# Side-chain swaps in a minibinder for L-lactate dehydrogenase

The target is L-lactate dehydrogenase: MTVSRTPRIVIIGAGAVGADTAYTLYLRERAPDIVLVDIDAQRARGEALDMQHGQALAGGSRVRAGNYADCAGAAIVIITAGAAQKPGQTREALLERNADIMATIVTEAERYMDPETVLLIATNPVDTLAQVAARHARRPASRVIGSGTVLDSARLRWALGEALAVDARHVHAHVIGEHGDSELVAWSHAHVAGAPIELPAAQCEEIARATRNGAYEVIAAKGHTSYAIALSLDRICAAILNDDHAILTVSTHLDGAYGIDDLYLSVPCVVGRAGIERVIELTLNADERAALARSAAVLRERIVQPVTC

The starting minibinder is: SPRRKRPQIILRFTGDDGRRLFKVYWYDADDDLRTRVFPVPRDNAADTAAAQREAIRFARRLL

Predicted starting complex, target first:
């Protein structure tokens, strides 16, 4: 394993997702040094201190508040920071604000980050913001990863496991495309123990719909979601730190695969020490290819081709 | 000594007033992040294409 002298994970953004991610990494002992950074330094300090109060009952990880200089020596920098959607605000207006926030964060973090550091983006809309991050970064796109549909795929596997009465960890199923309304389930590759999913078509359609809308019921009940995305981010961090070569549906830069050029969206990827090591190009049926192309078209409308010299 | 210039980035957004716009991001000689907005006057394809062309023309002058 070729990691920095002291493995560190820096989380930029100490809101619900960032704080719960830090706590998840802390409990999982994912890295010895976990640093929270927030524009509101008191929020970062409070979250870190609350976790430090439990240190005598915890393991070998330590959490602290810090600043952008702590990105030096980090194995992973996770960006969860972003503005919340205001009542009456369109998704597109939120995108501009979060793109400005992302540009600022990446610009500042790049002043300190080592070349080997992986940027992990969780700020929504994650596919577009991962691409914004990659365009501002000073590292190859393989080291700029969006959380993508890892959470969506996990929700799908859980729902199928419940419906089939099997442990979700034995369900093979992927959500691909945009992390959003135009995502699709790759049903032609879904199976349990090599057997196709044996559920009525109407039930599969309902499960896919529930997966696509998975945050709505939670947000209606508690005002935010944070636990399952924290587990998703931890899983990605584990793949990088342990060099797992794990297959995860992260948001990745495509430039040829699936007939898609210069765009971030989720497909199965081999994730390891170097970040995205390989895209897995599934053989999709005609309907799935059309749905993925539509998903890519939705994302394409947000991004203008870079001007080259 | 001059360092390699970072690429210009042009993104399409909807502003707080509901109008569509293009935003160019670049890094000046001091490596400071700069931006410029190119608004779309009316929500139609012709004005969108015109604003995009203006943003691209501006970005090319930064090369």
């Amino acid at each position: 394993m070729t990691v920095s002298r002291t493995p560190r994970i820096v989380i930029i953004g100490a809101g619900a997702v960032g704080a719960d991610t830090a706590y998840t990494l802390y409990l999982r002992e994912r890295a010895p040094d976990i640093v929270l950074v927030d524009i509101d330094a008191q929020r970062a300090r409070g979250e870190a201190l609350d976790m430090q109060h439990g240190q005598a009952l915890a393991g070998g990880s330590r959490v602290r508040a810090g600043n952008y200089a702590d990105c030096a020596g980090a194995a992973i920098v996770i960006i969860t920071a972003g503005a919340a959607q205001k009542p009456g605000q369109t998704r597109e207006a939120l995108l501009e604000r979060n793109a400005d926030i992302m540009a600022t964060i990446v610009t500042e973090a790049e002043r300190y980050m080592d070349p080997e550091t992986v940027l992990l983006i969780a700020t929504n809309p994650v596919d577009t913001l991962a691409q914004v991050a990659a365009r501002h970064a000073r590292r190859p796109a393989s080291r700029v990863i969006g959380s993508g549909t890892v959470l969506d795929s996990a929700r799908l596997r859980w729902a199928l496991g419940e419906a089939l009465a099997v442990d979700a960890r034995h369900v093979h199923a992927h959500v691909i495309g945009e992390h959003g309304d135009s995502e699709l389930v790759a049903w032609s590759h879904a199976h349990v123990a090599g057997a196709p999913i044996e559920l009525p078509a109407a039930q599969c359609e309902e499960i896919a719909r529930a997966t696509r809308n998975g945050a709505y019921e939670v947000i209606a009940a508690k005002g935010h979601t944070s636990y399952a995305i924290a587990l998703s981010l931890d899983r990605i961090c584990a793949a990088i730190l342990n060099d797992d070569h794990a297959i995860l549906t992260v948001s990745t830069h495509l430039d040829g695969a699936y007939g898609i050029d210069d765009l971030y969206l989720s497909v199965p990827c081999v994730v390891g020490r170097a970040g995205i090591e390989r895209v897995i190009e599934l053989t999709l049926n005609a309907d799935e290819r059309a749905a993925l192309a539509r998903s890519a078209a939705v994302l394409r409308e947000r991004i203008v081709q870079p001007v080259t010299c | 000594s001059p360092r390699r210039k970072r690429p210009q980035i042009i993104l399409r957004f909807t502003g707080d007033d509901g109008r569509r716009l293009f935003k160019v991001y670049w890094y000046d000689a001091d490596d400071d992040l700069r931006t410029r907005v190119f608004p779309v006057p009316r929500d139609n394809a012709a004005d969108t294409a015109a604003a995009q062309r203006e943003a691209i023309r501006f970005a090319r002058r930064l090369l």

Every structure and effect on binding described here comes from computation, not experiment.

## The first strand and the sheet's periphery

Binder Ile10 lies against target Val304 and shares a backbone hydrogen bond with it, while binder Asp31 forms a salt bridge with target Arg138. What does I10W+D31Y do?

Predicted affinity decreases, and the variant has no reliable bound position. Tryptophan may crowd the backbone pairing, and tyrosine gives up the negative charge, but their effects cannot be separated. The starting sequence remains the working design.

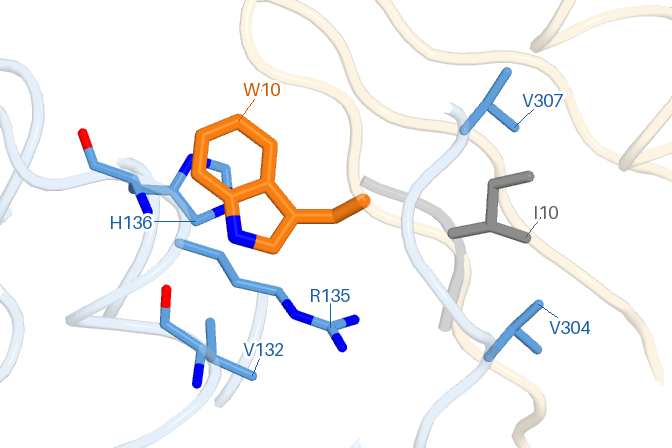
I10W overlaid on the earlier pose, with the old side chain gray, the new one orange, and target Val132, Arg135, His136, Val304 and Val307 blue. Each close-up shows one of several predicted models, with close polar atoms joined by dashes; only those that persist from model to model count as bonds in the text.

On the binder's first strand, Ile9 rests on target Arg135 and His136, and Gly15 grazes target Ala93 and Glu96. How does I9M+G15I fare?

The pair is predicted to weaken binding and is dropped. Its placement is uncertain, so contacts offer no explanation, though a branched side chain may not fit where glycine sits.

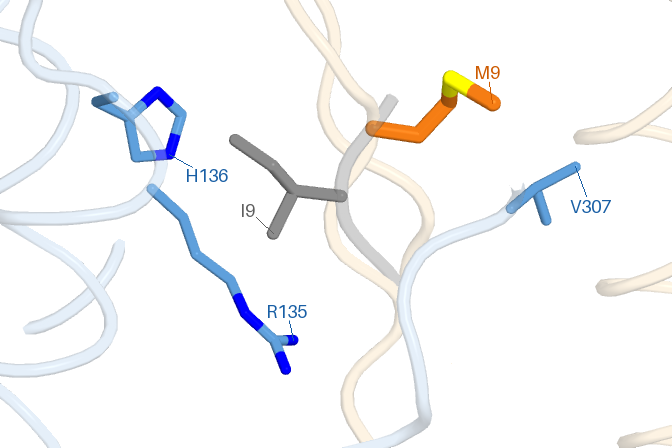
I9M overlaid on the earlier pose, near target Arg135, His136 and Val307.

Binder Asp16, in a loop, lightly brushes target Gln89 and Ala93, and Leu33, on the third strand, meets target Ala103. What follows from D16Y+L33Y?

The result is a predicted loss, with no dependable model of the complex, and neither swap is kept. One or both rings may be too bulky for this helical surface.

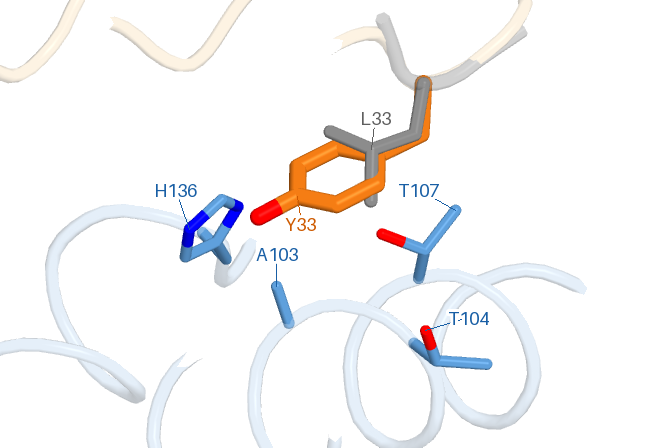
L33Y overlaid on the earlier pose, beside target Ala103, Thr104, Thr107 and His136.

Binder Arg12, on the first strand, hydrogen-bonds to target Arg302, backbone to backbone. Does R12D matter?

It is predicted to impair binding, leaves the binding mode unresolved, and is set aside. Aspartate has the same backbone groups, but it favors strands less and may be repelled by nearby target Glu301.

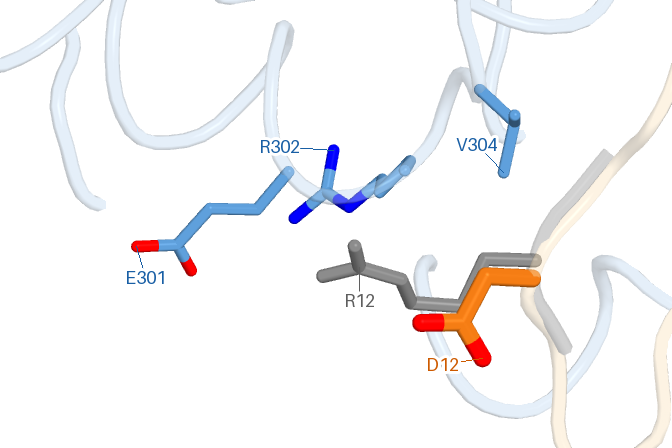
R12D with target Glu301, Arg302 and Val304.

## The surface around target His136

Binder loop residue Arg6 hydrogen-bonds to the backbone of target His136 and leans on target Arg138 despite their like charges. What happens with R6N+L33Y, which also replaces the leucine on target Ala103?

The predicted effect is negative, and the working design stands. The variant cannot be placed with confidence. Both variants containing L33Y lose ground, which casts suspicion on that tyrosine without isolating it.

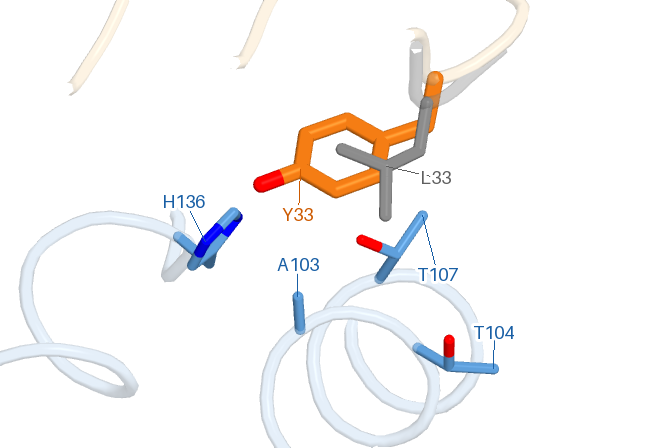
L33Y superimposed on the earlier pose, with target Ala103, Thr104, Thr107 and His136.

Binder Phe13, on the first strand, covers target Leu95, Glu96 and Ala99. How does R6M+F13R compare, changing both this ring and the arginine beside target His136 and Arg138?

Predicted affinity falls, no trustworthy pose emerges, and the pair is discarded. Methionine removes a like-charge pairing but cannot make the side-chain hydrogen bond, and arginine may suit the nonpolar Leu95 and Ala99 poorly.

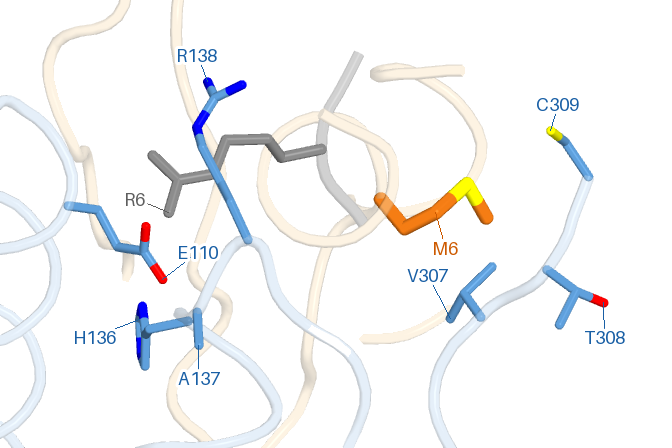
R6M overlaid on the earlier pose, among target Glu110, His136, Ala137, Arg138, Val307, Thr308 and Cys309.

Binder Tyr27, on the second strand, touches target Thr107 and hydrogen-bonds to it and to His136. Binder Ile9 still lies on target Arg135 and His136. What comes of I9M+Y27H?

This variant is predicted to improve binding and becomes the working design. Met9 reaches target Gln131, Val132, Arg135 and Ile303, while His27 preserves the tyrosine's contacts. Binder Asp32 gains a salt bridge with target Arg111, and binder Leu33 and Ile56 pick up target Thr104 and Val304, respectively. In exchange, binder Arg6 loses its hydrogen bond, and binder Leu11 and Leu21 release target Val132 and Glu96.

Flexible methionine plausibly fits between these target segments better than branched isoleucine, although neither swap is tested alone. Its presence here also suggests that G15I was the liability in I9M+G15I.

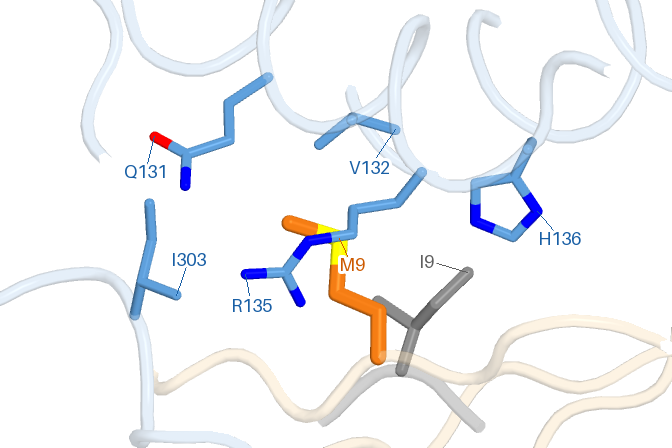
I9M with target Gln131, Val132, Arg135, His136 and Ile303.

## The first strand beside target Glu96

Binder Gly15 now makes only glancing contact with target Thr90, Ala93 and Glu96. What is the effect of G15H?

The predicted loss is large, so glycine stays. With no credible bound pose, the cause is an inference: the strand may pass too close to the target helix to admit a ring, or may need glycine's backbone freedom.

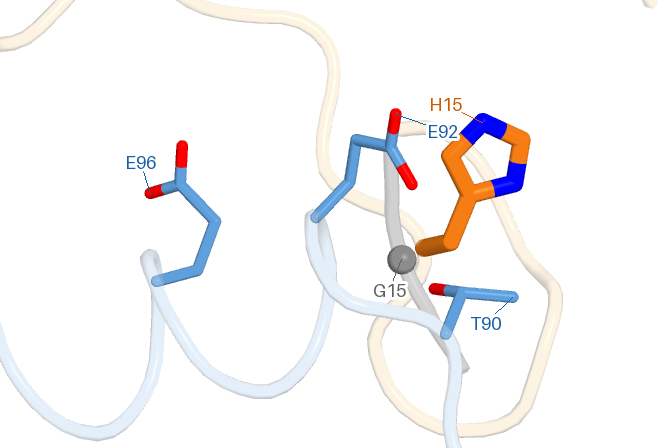
G15H with target Thr90, Glu92 and Glu96.

Binder Phe13 still spans target Leu95, Glu96 and Ala99. What does F13L do on its own?

Predicted affinity increases, and Leu13 joins the working design. It keeps Leu95 and Glu96 but gives up Ala99, while binder Asp16 gains a hydrogen bond to target Gln89. The smaller hydrophobic side chain may let the neighboring loop settle closer to the target.

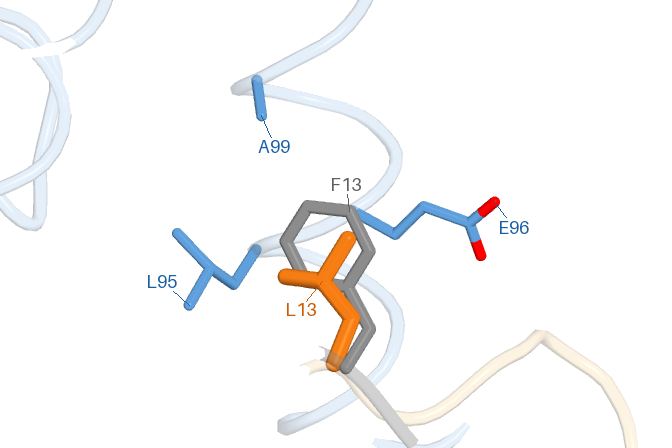
F13L with target Leu95, Glu96 and Ala99.

Binder Gly15 skims target Ala93 and Glu96, and Phe22, on the second strand, presses against target Val304. How does G15D+F22P turn out?

It is predicted to weaken binding severely and is not retained. No clear bound arrangement appears, but both swaps are chemically suspect. Aspartate brings negative charge near Glu96, while proline removes an aromatic ring and a backbone NH that a sheet may need.

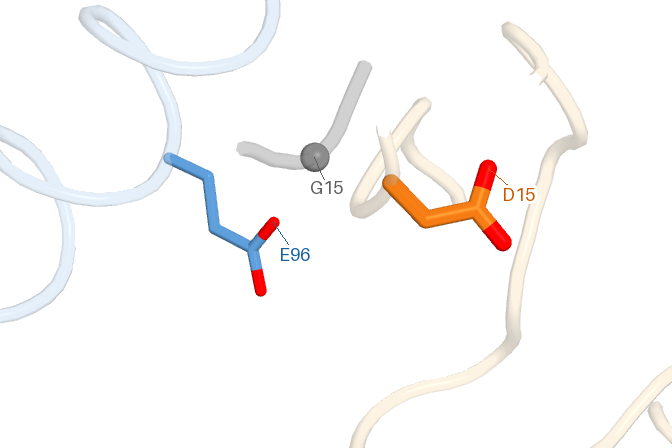
G15D beside target Glu96.

Binder Arg12 now rests against target Arg302 as well as pairing with its backbone, and binder Leu13 contacts target Leu95 and Glu96. What about R12L+L13F?

Predicted affinity decreases, leaving the working design unchanged. Leu12 keeps the backbone bond but loses the packing, Phe13 regains target Ala99, and binder Pro7 loses contact with target Arg135. The result agrees with the earlier preference for leucine at position 13, though replacing Arg12 may also contribute.

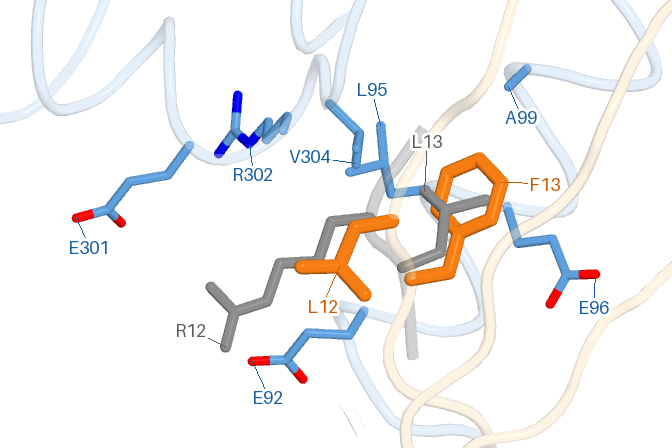
R12L+L13F with target Glu92, Leu95, Glu96, Ala99, Glu301, Arg302 and Val304.

## The face of the sheet and the binder helix

Binder Met9 sits among target Gln131, Val132, Arg135 and Ile303, with binder Leu13 on target Leu95 and Glu96. What does M9F+L13A bring?

It brings a predicted loss and goes no further. Phe9 touches Val132, Arg135 and His136 but misses Gln131 and Ile303, and Ala13 reaches only Glu96. Binder Leu11 trades target Ile303 for Leu95, and binder Pro7 leaves target Arg135. The rigid ring may be unable to follow methionine's path, and alanine may be too short.

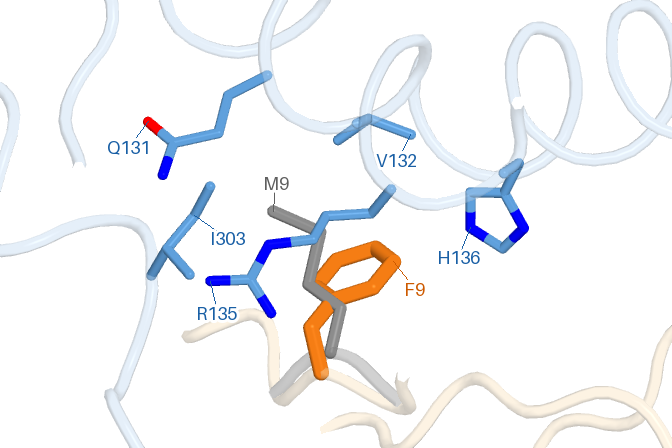
M9F with target Gln131, Val132, Arg135, His136 and Ile303.

Binder Tyr25, on the second strand, lies across target Ala99, Asp100, Ala103 and His136 and hydrogen-bonds to Asp100. Arg60, in the binder helix, touches target Val307. How does Y25L+R60F perform?

Predicted affinity decreases sharply, and both swaps are rejected. Leu25 scarcely reaches the tyrosine's partners and has no hydroxyl for Asp100. Phe60 keeps Val307 and adds target Cys309, so the loss of Tyr25 is the likelier cause, though it is not isolated.

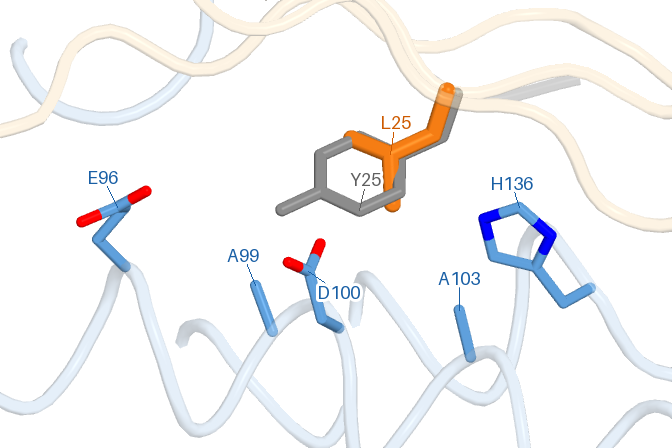
Y25L with target Glu96, Ala99, Asp100, Ala103 and His136.

With Leu13 in place, binder Gly15 remains in faint contact with target Ala93 and Glu96. What does G15H do in this setting?

Again it is predicted to impair binding greatly, with no reliable pose, and glycine is retained. Whatever restricts position 15 apparently persists with the smaller side chain at position 13.

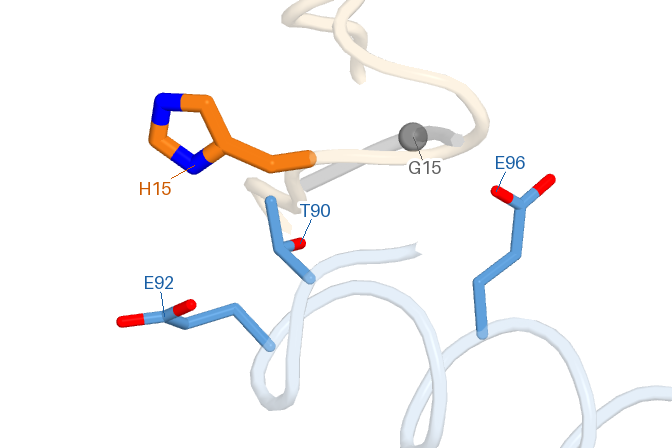
G15H overlaid on the earlier pose, near target Thr90, Glu92 and Glu96.

## The two ends of the interface, at target Leu95 and Arg138

Binder Leu13 meets target Leu95 and Glu96, and binder Asp31 pairs its charge with target Arg138. What results from L13Y+D31A?

The predicted effect is negative, so the working design holds. Tyr13 adds target Ala99, but Ala31 forfeits the salt bridge and only grazes target Thr107, Arg111 and Arg138. Binder Asp16 loses its bond to target Gln89 and binder Pro7 its contact with target Arg135, although binder Arg6 no longer has its charge close to Arg138. The missing salt bridge, an oversized ring at position 13, or both could be responsible.

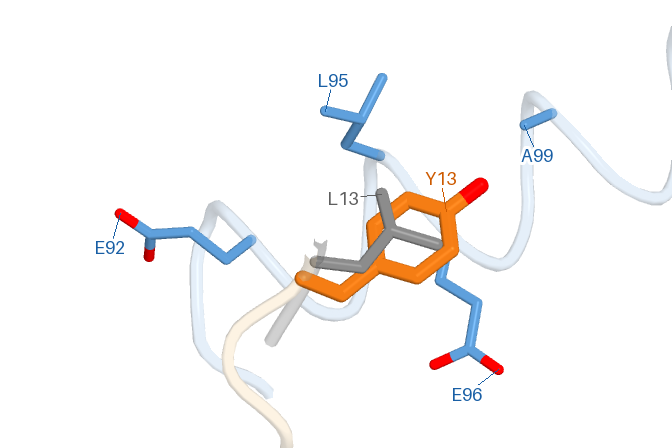
L13Y with target Glu92, Leu95, Glu96 and Ala99.

Binder loop residue Gln8 hydrogen-bonds through its backbone to target Arg135, and binder Asp31 still bridges to target Arg138. How does Q8P+D31E fare?

The pair is predicted to strengthen binding and is carried forward. Both interactions survive, while binder Arg4 gains contact with target Arg138 and binder Leu63 with target Thr308. Proline may stiffen the loop, and the longer glutamate may reach its partner more easily, but the credit cannot be divided.

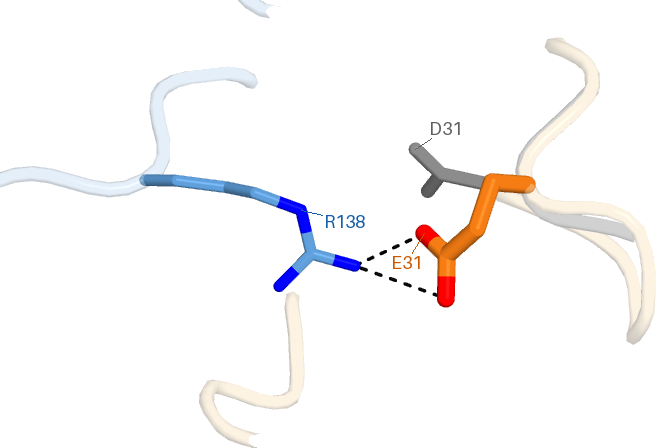
D31E with target Arg138.

## The whole interface

The best design overall carries Q8P+I9M+F13L+Y27H+D31E, with a large predicted gain over the start and a confidently modelled interface. Its sequence is: SPRRKRPPMILRLTGDDGRRLFKVYWHDADEDLRTRVFPVPRDNAADTAAAQREAIRFARRLL

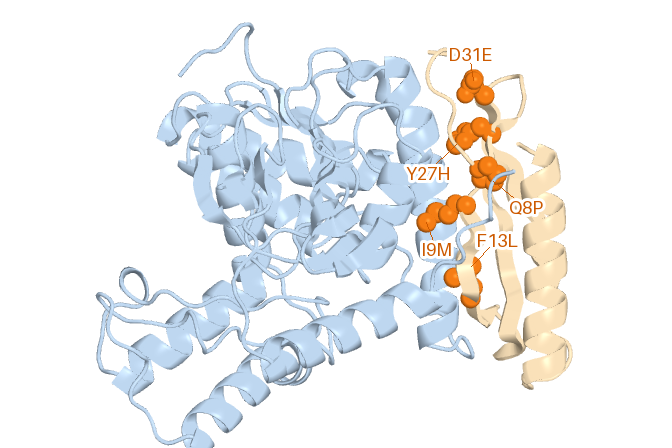
The final complex, with the target pale blue, the binder pale orange and the side chains that differ from the start as orange spheres.

The predictions favor a binder whose first strand pairs with the backbone of target Val304 and Arg302 through positions 10 and 12. Along that strand, they favor flexible methionine at 9 and leucine at 11 against target Val132 and Ile303, arginine at 12, a medium-sized leucine at 13 against target Leu95, and glycine at 15. Nonpolar binder residues Ile10, Phe22 and Ile56 gather around target Val304.

The other strands supply polar partners: binder Lys23 for target Glu96 and Asp100, binder Tyr25 for target Asp100, a hydrogen-bonding ring at 27 for target Thr107, and an acid at 31 for target Arg138. Positions 11 and 23 are never varied, so their roles rest on modelled contacts, and Pro8, Met9, His27 and Glu31 are supported only as members of pairs.

The predictions argue most clearly against histidine at 15, aspartate at 12 and phenylalanine in place of Leu13. Paired swaps also caution against other replacements for Gly15, removing Tyr25 or the charge at 31, replacing Arg6, putting proline at 22, and adding bulky rings at 9, 10 or 33.